# Fitting a minibinder to an acidic helical surface

How does a small protein hold on to a surface crowded with carboxylates? Glutamate and aspartate are well solvated, so a binder must repay the cost of displacing their water while also fitting the nonpolar side chains between them. That is the problem posed by this largely helical site on an Fe-S metabolism associated domain-containing protein from Actinomycetes.

Target: MPPDAPGPVRAVLAEFDALPPADRVTMLIEYGDDLPALPARYADPPASMERVTECQSPVYLAVTPSRERPGGVDLFVSAPPQAPVTRGFAGLLRELTEQLDATQVAALPLDLPDYLGLDGAISPLRLRAMSGLLARVTRAAAALAD

Starting binder, 77 residues: QPSKKKRRRLKSEIKRLIKLLKEVAREAAELDEKMKKARKGKTGSEDREDFHGKRNVLRRAFRVLVKMIKKLLKKLQ

The two are predicted to dock like this:
Amino acid sequence: MPPDAPGPVRAVLAEFDALPPADRVTMLIEYGDDLPALPARYADPPASMERVTECQSPVYLAVTPSRERPGGVDLFVSAPPQAPVTRGFAGLLRELTEQLDATQVAALPLDLPDYLGLDGAISPLRLRAMSGLLARVTRAAAALAD
Amino acid sequence: QPSKKKRRRLKSEIKRLIKLLKEVAREAAELDEKMKKARKGKTGSEDREDFHGKRNVLRRAFRVLVKMIKKLLKKLQ
């Protein structure tokens, strides 16, 4: 458990901890199935969003100040169904951003993927891609928190 | 084809998951009833937000359990 993790992070980690390691990937993929459709301004991700180059698949993100939650951020992700682990982690991060302010998002530990207990079920390359996605989200949130 | 011992172990695990699925479904039904009562009576906005968060967690848990059961059923074939 990361030290001083906020309640929403603790709740997500508890969900994964309650599952056998072989089924944690299933839970992660379910987060990806809950990823919402992008708004019209992001209809062309290469033109309007940041490419996550750590991912071999075409994954894009945008982080903006939240209009509905003062001090919060909105995370938008385009991730193909052919990359379900990365898409799943993006969905998980998106749900966390809905429950955290920008400072809390910026403070998310970059080794958060390790705490999901997925080692042995997914490749180290995929874990590194998840960390790269997270690093981009935390950096964008830190810029917005200033 | 799995061995006779492996088939018994798979069936036992499937029964356990079905029991959990029934518990999740019951909790979701109880939450739906609480949400109906909260709409009729004026309750604080914090209670309504708690209901939505809990409903999402239960819905996701239900879908995961269904997928886990399907995966194990395929191993029996």

Nothing here is measured in a lab: structures and outcomes alike are computed. Each candidate mutates the baseline, the best design so far, and is compared with it. The starting binder has no reliably predicted placement on the target.

## 1. What does R60A do?

R60A ranks lower and is dropped. It removes a positive charge from the binder's second helix, which could matter against an acidic site, but neither version docks convincingly, so contacts cannot explain the result.

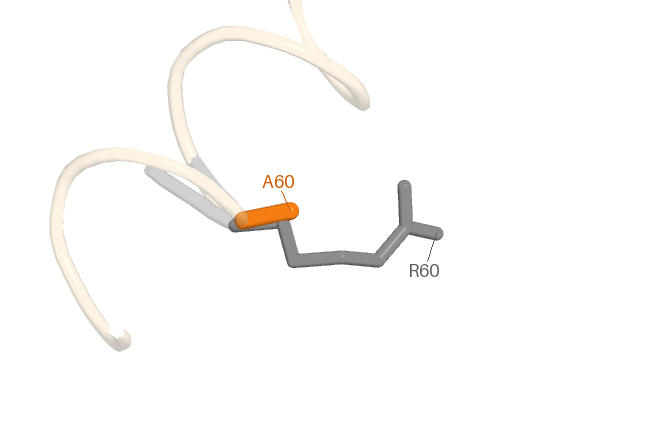
R60A, with the old binder laid onto the new pose and no target residue near enough to draw; close-ups show old side chains in gray, new in orange and target residues in blue. Throughout, dashed lines are the polar contacts of just the one model drawn; the text follows the consensus of the predictions, so the two can differ.

## 2. How does N56K fare?

N56K ranks higher and becomes the baseline. A definite binding pose now emerges, with this second-helix lysine lying against the target's D34 and forming a salt bridge with E95. Its length and charge probably reach carboxylates that a short, neutral asparagine cannot engage.

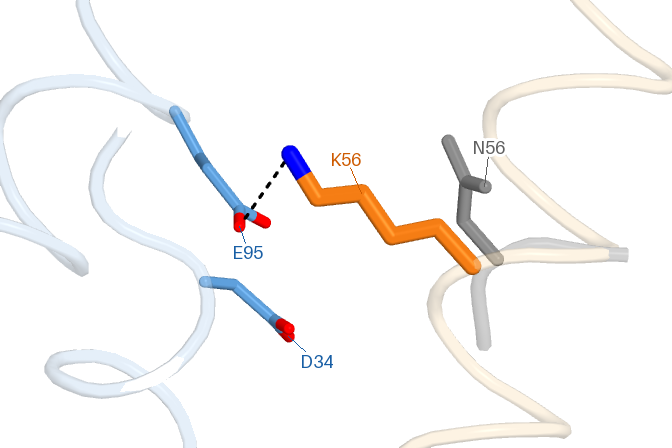
N56K beside target D34 and E95.

## 3. What follows from K56E/R63Q?

K56E/R63Q is predicted to destabilize the complex greatly and is discarded. Binder K56 bridges to target E95, and R63 to E30 and D34; with one charge reversed and the other neutralized, the pose becomes uncertain. Lost attraction is a likely cause, though the two effects cannot be separated.

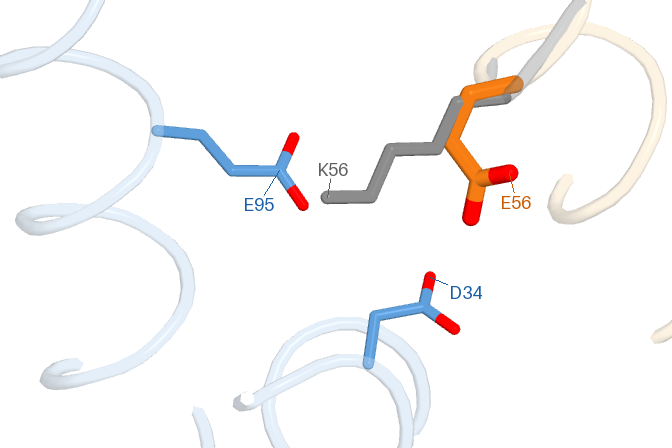
K56E near target D34 and E95, with the variant laid onto the earlier pose.

## 4. What about K67E/K71S?

K67E/K71S underperforms in silico, so both lysines stay. Farther along the second helix, K67 rests on the target's T26 and E30 and pairs with the latter, while K71 pairs with D23. The candidate has no dependable pose, suggesting that at least one of these charges helps position the helix.

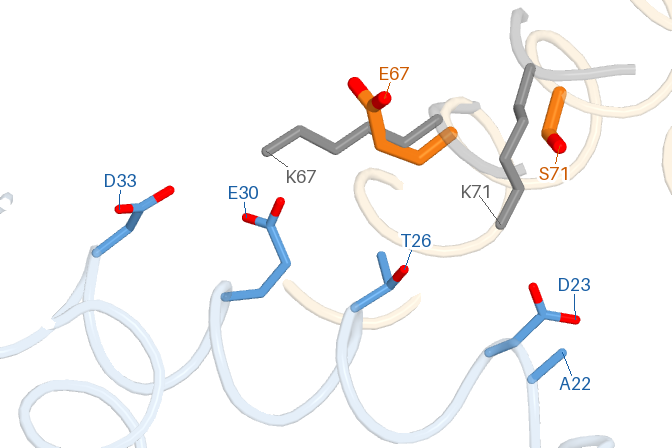
K67E/K71S with target A22, D23, T26, E30 and D33.

## 5. How does K71R compare?

The modelled interface improves with K71R, which is carried forward. Arginine preserves the lysine's salt bridge to target D23 and adds a hydrogen bond to T26. Its broad guanidinium group plausibly serves two partners more easily than a single amine does.

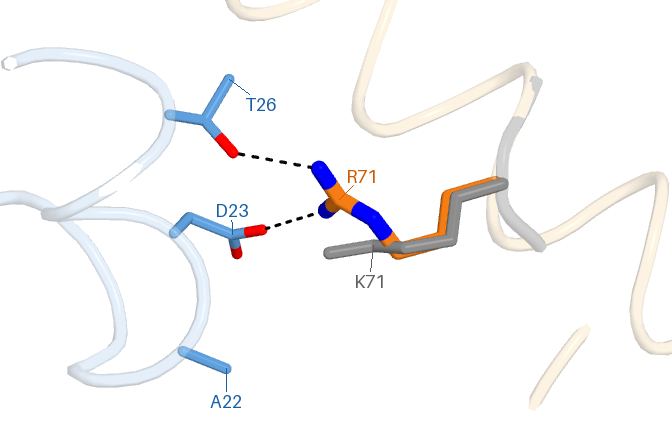
K71R with target A22, D23 and T26.

## 6. Where does K56H/R60F rank?

K56H/R60F ranks far lower and is set aside. In the baseline, K56 pairs with target E95, despite the like charge of the target's R94 nearby. Binder R60 lies across M27, E30 and Y31 and bridges to both D34 and E95. Mostly neutral histidine and nonpolar phenylalanine are poor substitutes for these charges, and no clear pose survives.

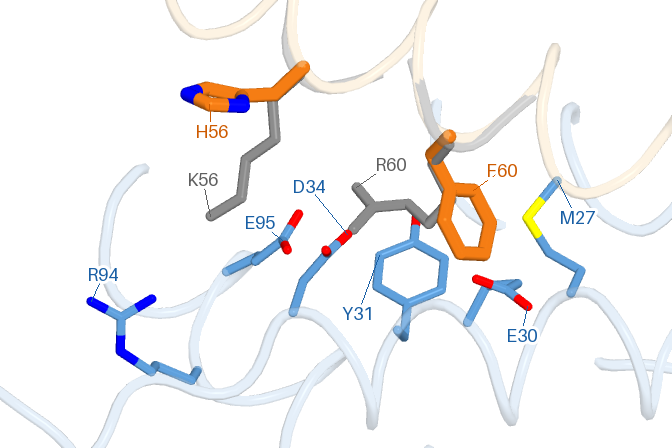
K56H/R60F laid onto the earlier pose, with target M27, E30, Y31, D34, R94 and E95.

## 7. What is the effect of V57R/A61M?

V57R/A61M outperforms the baseline in silico and replaces it. Binder V57 only grazes target E15, and A61 makes no lasting contact. Now R57 lies against A11 and forms a salt bridge with E15, while M61 nestles against E15, L19 and M27. The longer side chains seem to fill unused space, though neither is tested alone.

Elsewhere on the binder, K56 leaves the target's D34 and gains a salt bridge to E98, R60 hydrogen-bonds to Y31, and V64 meets L19.

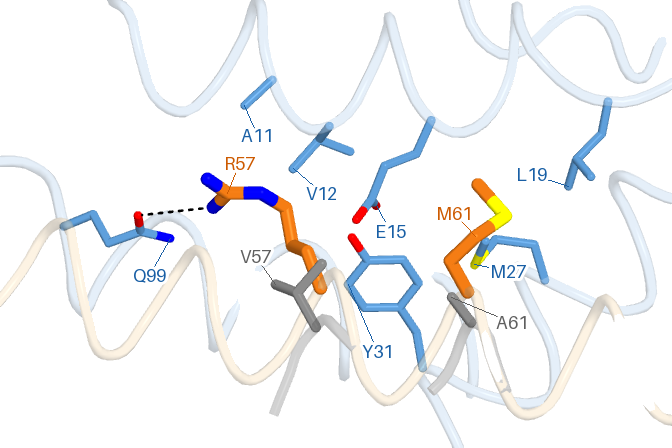
V57R/A61M with target A11, V12, E15, L19, M27, Y31 and Q99.

## 8. What happens with K56A/R57H?

K56A/R57H is computed to be strongly unfavorable and is not kept. Alanine gives up the salt bridge to target E98 and merely brushes E95. Histidine hydrogen-bonds to E15 but loses arginine's ion pair and its contact with A11. Binder M61 also slips off E15 and L19. Together, these losses suggest that reach and charge matter along this stretch.

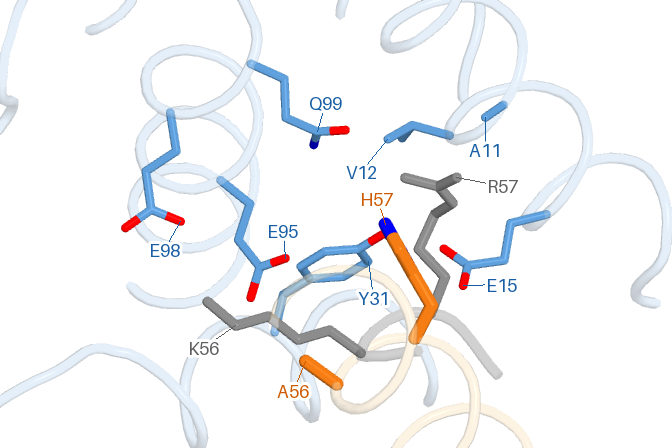
K56A/R57H with target A11, V12, E15, Y31, E95, E98 and Q99.

## 9. What does R60F do by itself?

With R60F alone, the modelled interface deteriorates sharply and the pose is no longer trustworthy, so arginine stays. A phenyl ring might cover the target's M27 and Y31, but it can neither hydrogen-bond to Y31 nor form salt bridges with D34 and E95. This position appears to need more than bulk.

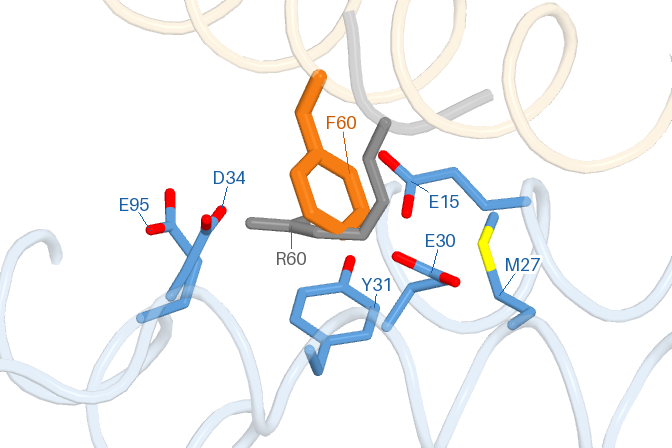
R60F with target E15, M27, E30, Y31, D34 and E95.

## 10. How does R57T/R60L turn out?

R57T/R60L ranks far below the baseline and is dropped. Two short, neutral residues replace the arginines that pair with target E15, D34 and E95, and the binder finds no settled placement. Since another substitution at 60 is very costly by itself, the result says little about threonine at 57.

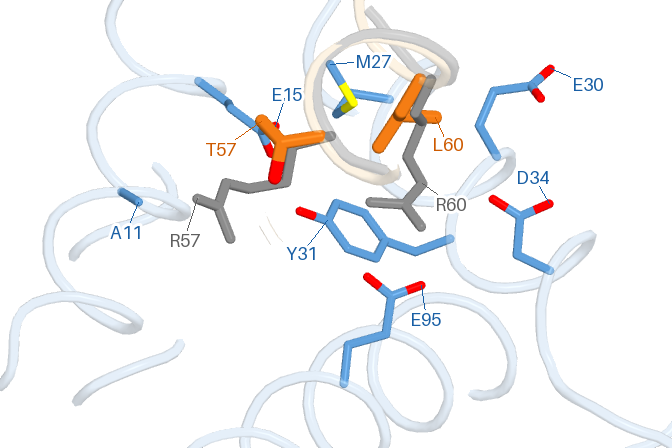
R57T/R60L laid onto the earlier pose, with target A11, E15, M27, E30, Y31, D34 and E95.

## 11. And R60Y?

R60Y is predicted to destabilize the complex severely, leaving the pose unresolved and the baseline unchanged. Tyrosine offers a hydrogen-bonding hydroxyl but no charge for the target's D34 and E95. Every replacement tried at 60 is neutral and ranks lower, consistent with a need for arginine's positive tip.

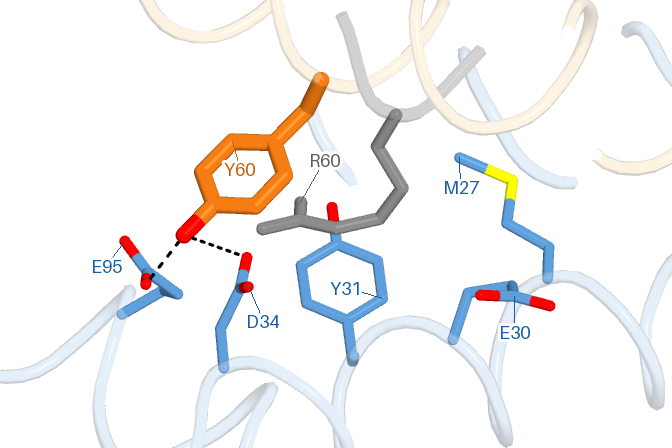
R60Y with target M27, E30, Y31, D34 and E95.

## 12. What comes of E49N/M68L?

E49N/M68L is computed to be favorable, and both mutations are adopted. Binder E49 only skims the target's R69 and E98, whereas N49 hydrogen-bonds to the E98 backbone and removes a negative charge near that acid. At binder position 68, methionine touches L19, P20 and D23, while leucine settles on D23 and T26. Either mutation could account for the gain.

There are trade-offs. Binder R63 now lies against target E30, but V64 leaves L19 and T26, R71 loses its bridge to D23, and first-helix E13 approaches that same aspartate.

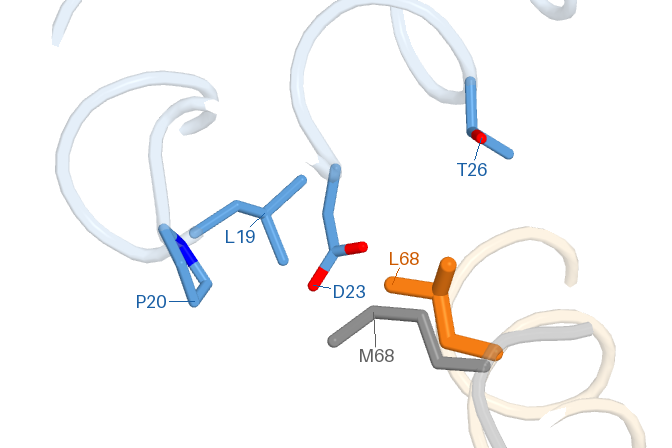
M68L with target L19, P20, D23 and T26.

## 13. Does V66G change the ranking?

V66G leaves the ranking essentially unchanged and is not retained. Although position 66 belongs to the binder's contacting helix, neither residue engages the target consistently. Glycine generally weakens helices, but no such cost shows here.

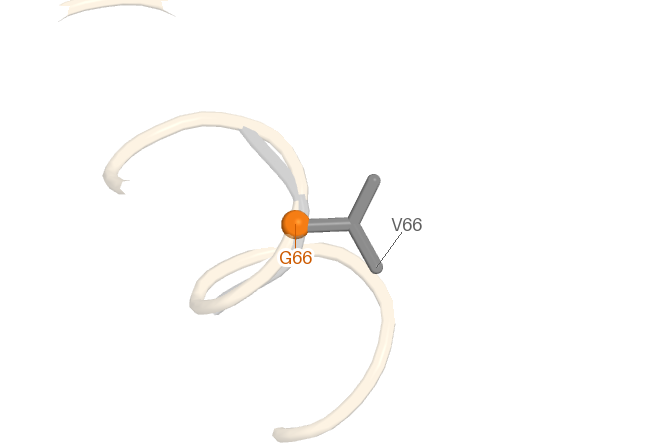
V66G, with no target residue near enough to draw.

## 14. How is R48L received?

R48L ranks about level, so the baseline stands. Neither side chain at this early second-helix position makes sustained target contact, suggesting that a positive charge's placement matters more than its presence. Binder K56 loses its bridge to target E95 without evident penalty.

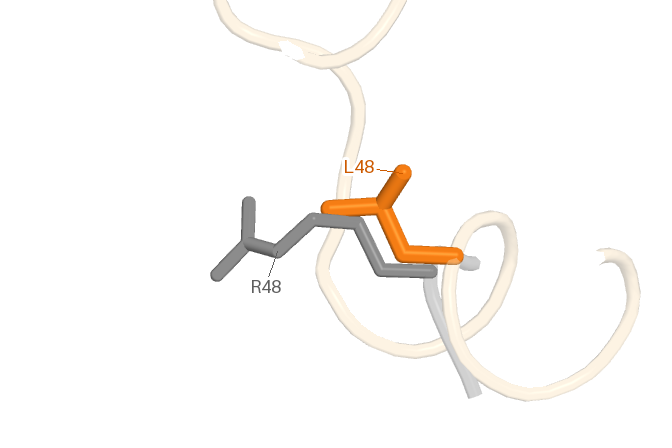
R48L, with no target residue close enough to show.

## 15. What about A29K/D47T?

A29K/D47T is computed to be roughly neutral and is left out. The mutations, one in each helix, make the binder more positive, but both positions stay clear of the target. Again, the bridge from binder K56 to target E95 disappears at no apparent cost.

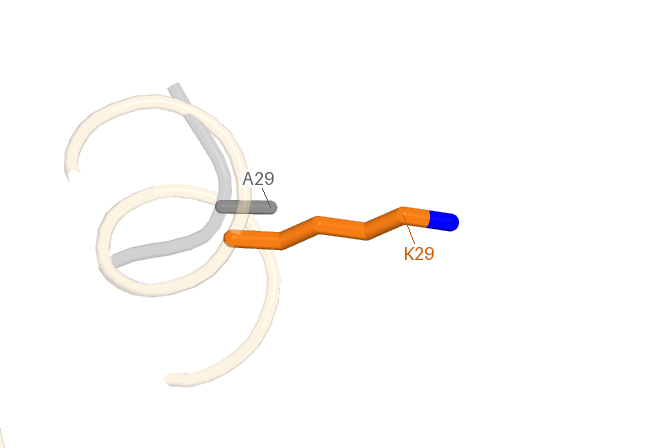
A29K, with no target residue in drawing range.

## 16. Where does L68N land?

L68N ranks lower, and leucine remains. Asparagine keeps the contacts with target D23 and T26 and adds hydrogen bonds to both, which may not repay the cost of stripping water from its amide. Binder R63 also stops lying against E30, while V64 regains L19 and T26. More hydrogen bonds need not mean stronger predicted binding.

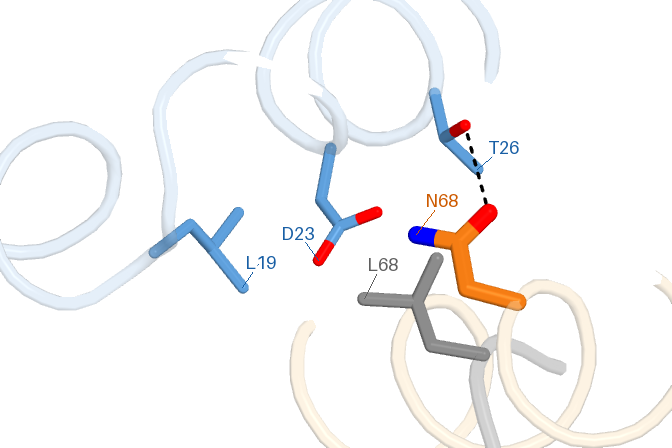
L68N with target L19, D23 and T26.

## 17. What does E33R do?

E33R performs much like the baseline in silico and is not adopted. This first-helix position has no persistent target contact with either charge, which probably explains why reversing it matters so little.

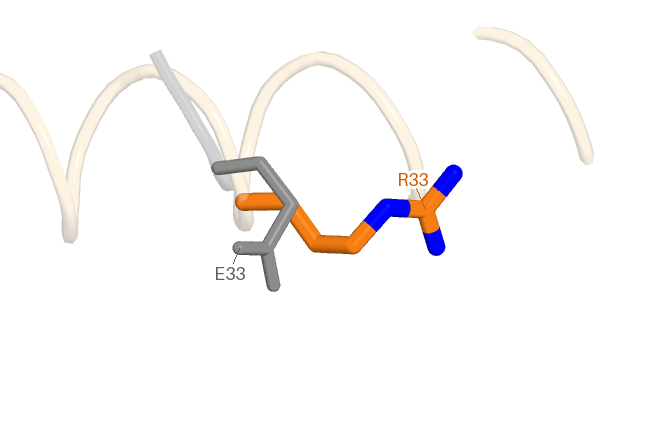
E33R, with no target residue near enough to appear.

## 18. How does G44S/F62S compare?

The modelled interface is about as good with G44S/F62S, and the baseline is retained. Position 44 sits in the binder's loop and 62 in its second helix; neither holds on to the target before or after mutation.

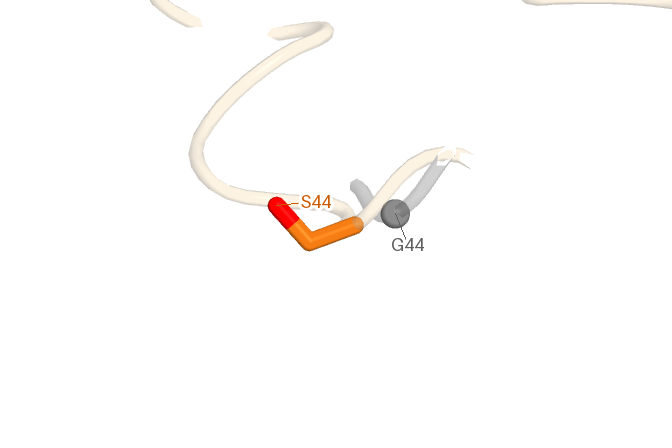
G44S, with no target residue close enough to draw.

## 19. What is the result of R57K/M61Y?

R57K/M61Y underperforms in silico and is dropped. In this baseline, R57 lies against target A11 and E15 and hydrogen-bonds to Q99, while M61 rests on E15 and M27. Lysine only grazes E15, tyrosine scarcely meets L19 and M27, and the binder shifts position. Charge is conserved, so arginine's shape, methionine's flexibility or both probably matter.

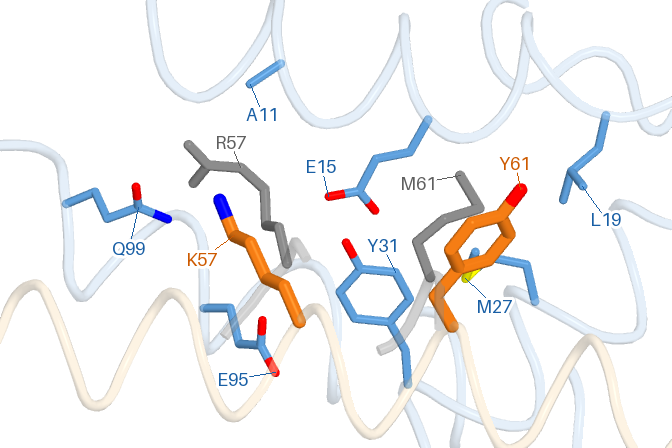
R57K/M61Y with target A11, E15, L19, M27, Y31, E95 and Q99.

## What does this target want from a binder?

The best design is candidate 12, carrying E49N/N56K/V57R/A61M/M68L/K71R. It ranks far above the start and has a confidently predicted interface.

Final binder: QPSKKKRRRLKSEIKRLIKLLKEVAREAAELDEKMKKARKGKTGSEDRNDFHGKRKRLRRMFRVLVKLIKRLLKKLQ

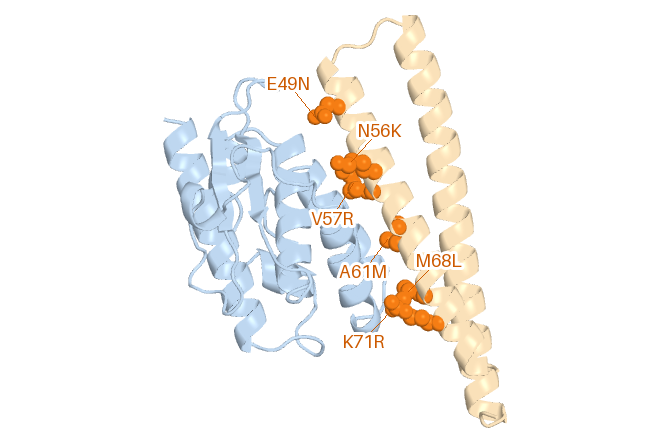
The final complex, with the target pale blue, the binder pale orange and side chains that differ from the start as orange spheres.

The predictions favor one helical face with long, positive side chains aimed at the target's carboxylates. Binder R60 has the clearest support, bridging D34 and E95 while lying across M27, E30 and Y31. Around it, K56 pairs with target E95 and E98, R63 with E30 and D34, and K67 with E30. Arginine is favored at 71, where it hydrogen-bonds to T26.

Between the charges, the predictions favor aliphatic binder residues: M61 and V64 against target M27, and L68 against D23 and T26. Binder R57, reaching A11, E15 and Q99, and N49, bonding to the E98 backbone, complete the face, though each arrives with a partner mutation.

They disfavor neutral or aromatic replacements at 60, asparagine at 68, and stripping or reversing the interface's positive charges. Adding positive charge away from the contact face brings no predicted benefit.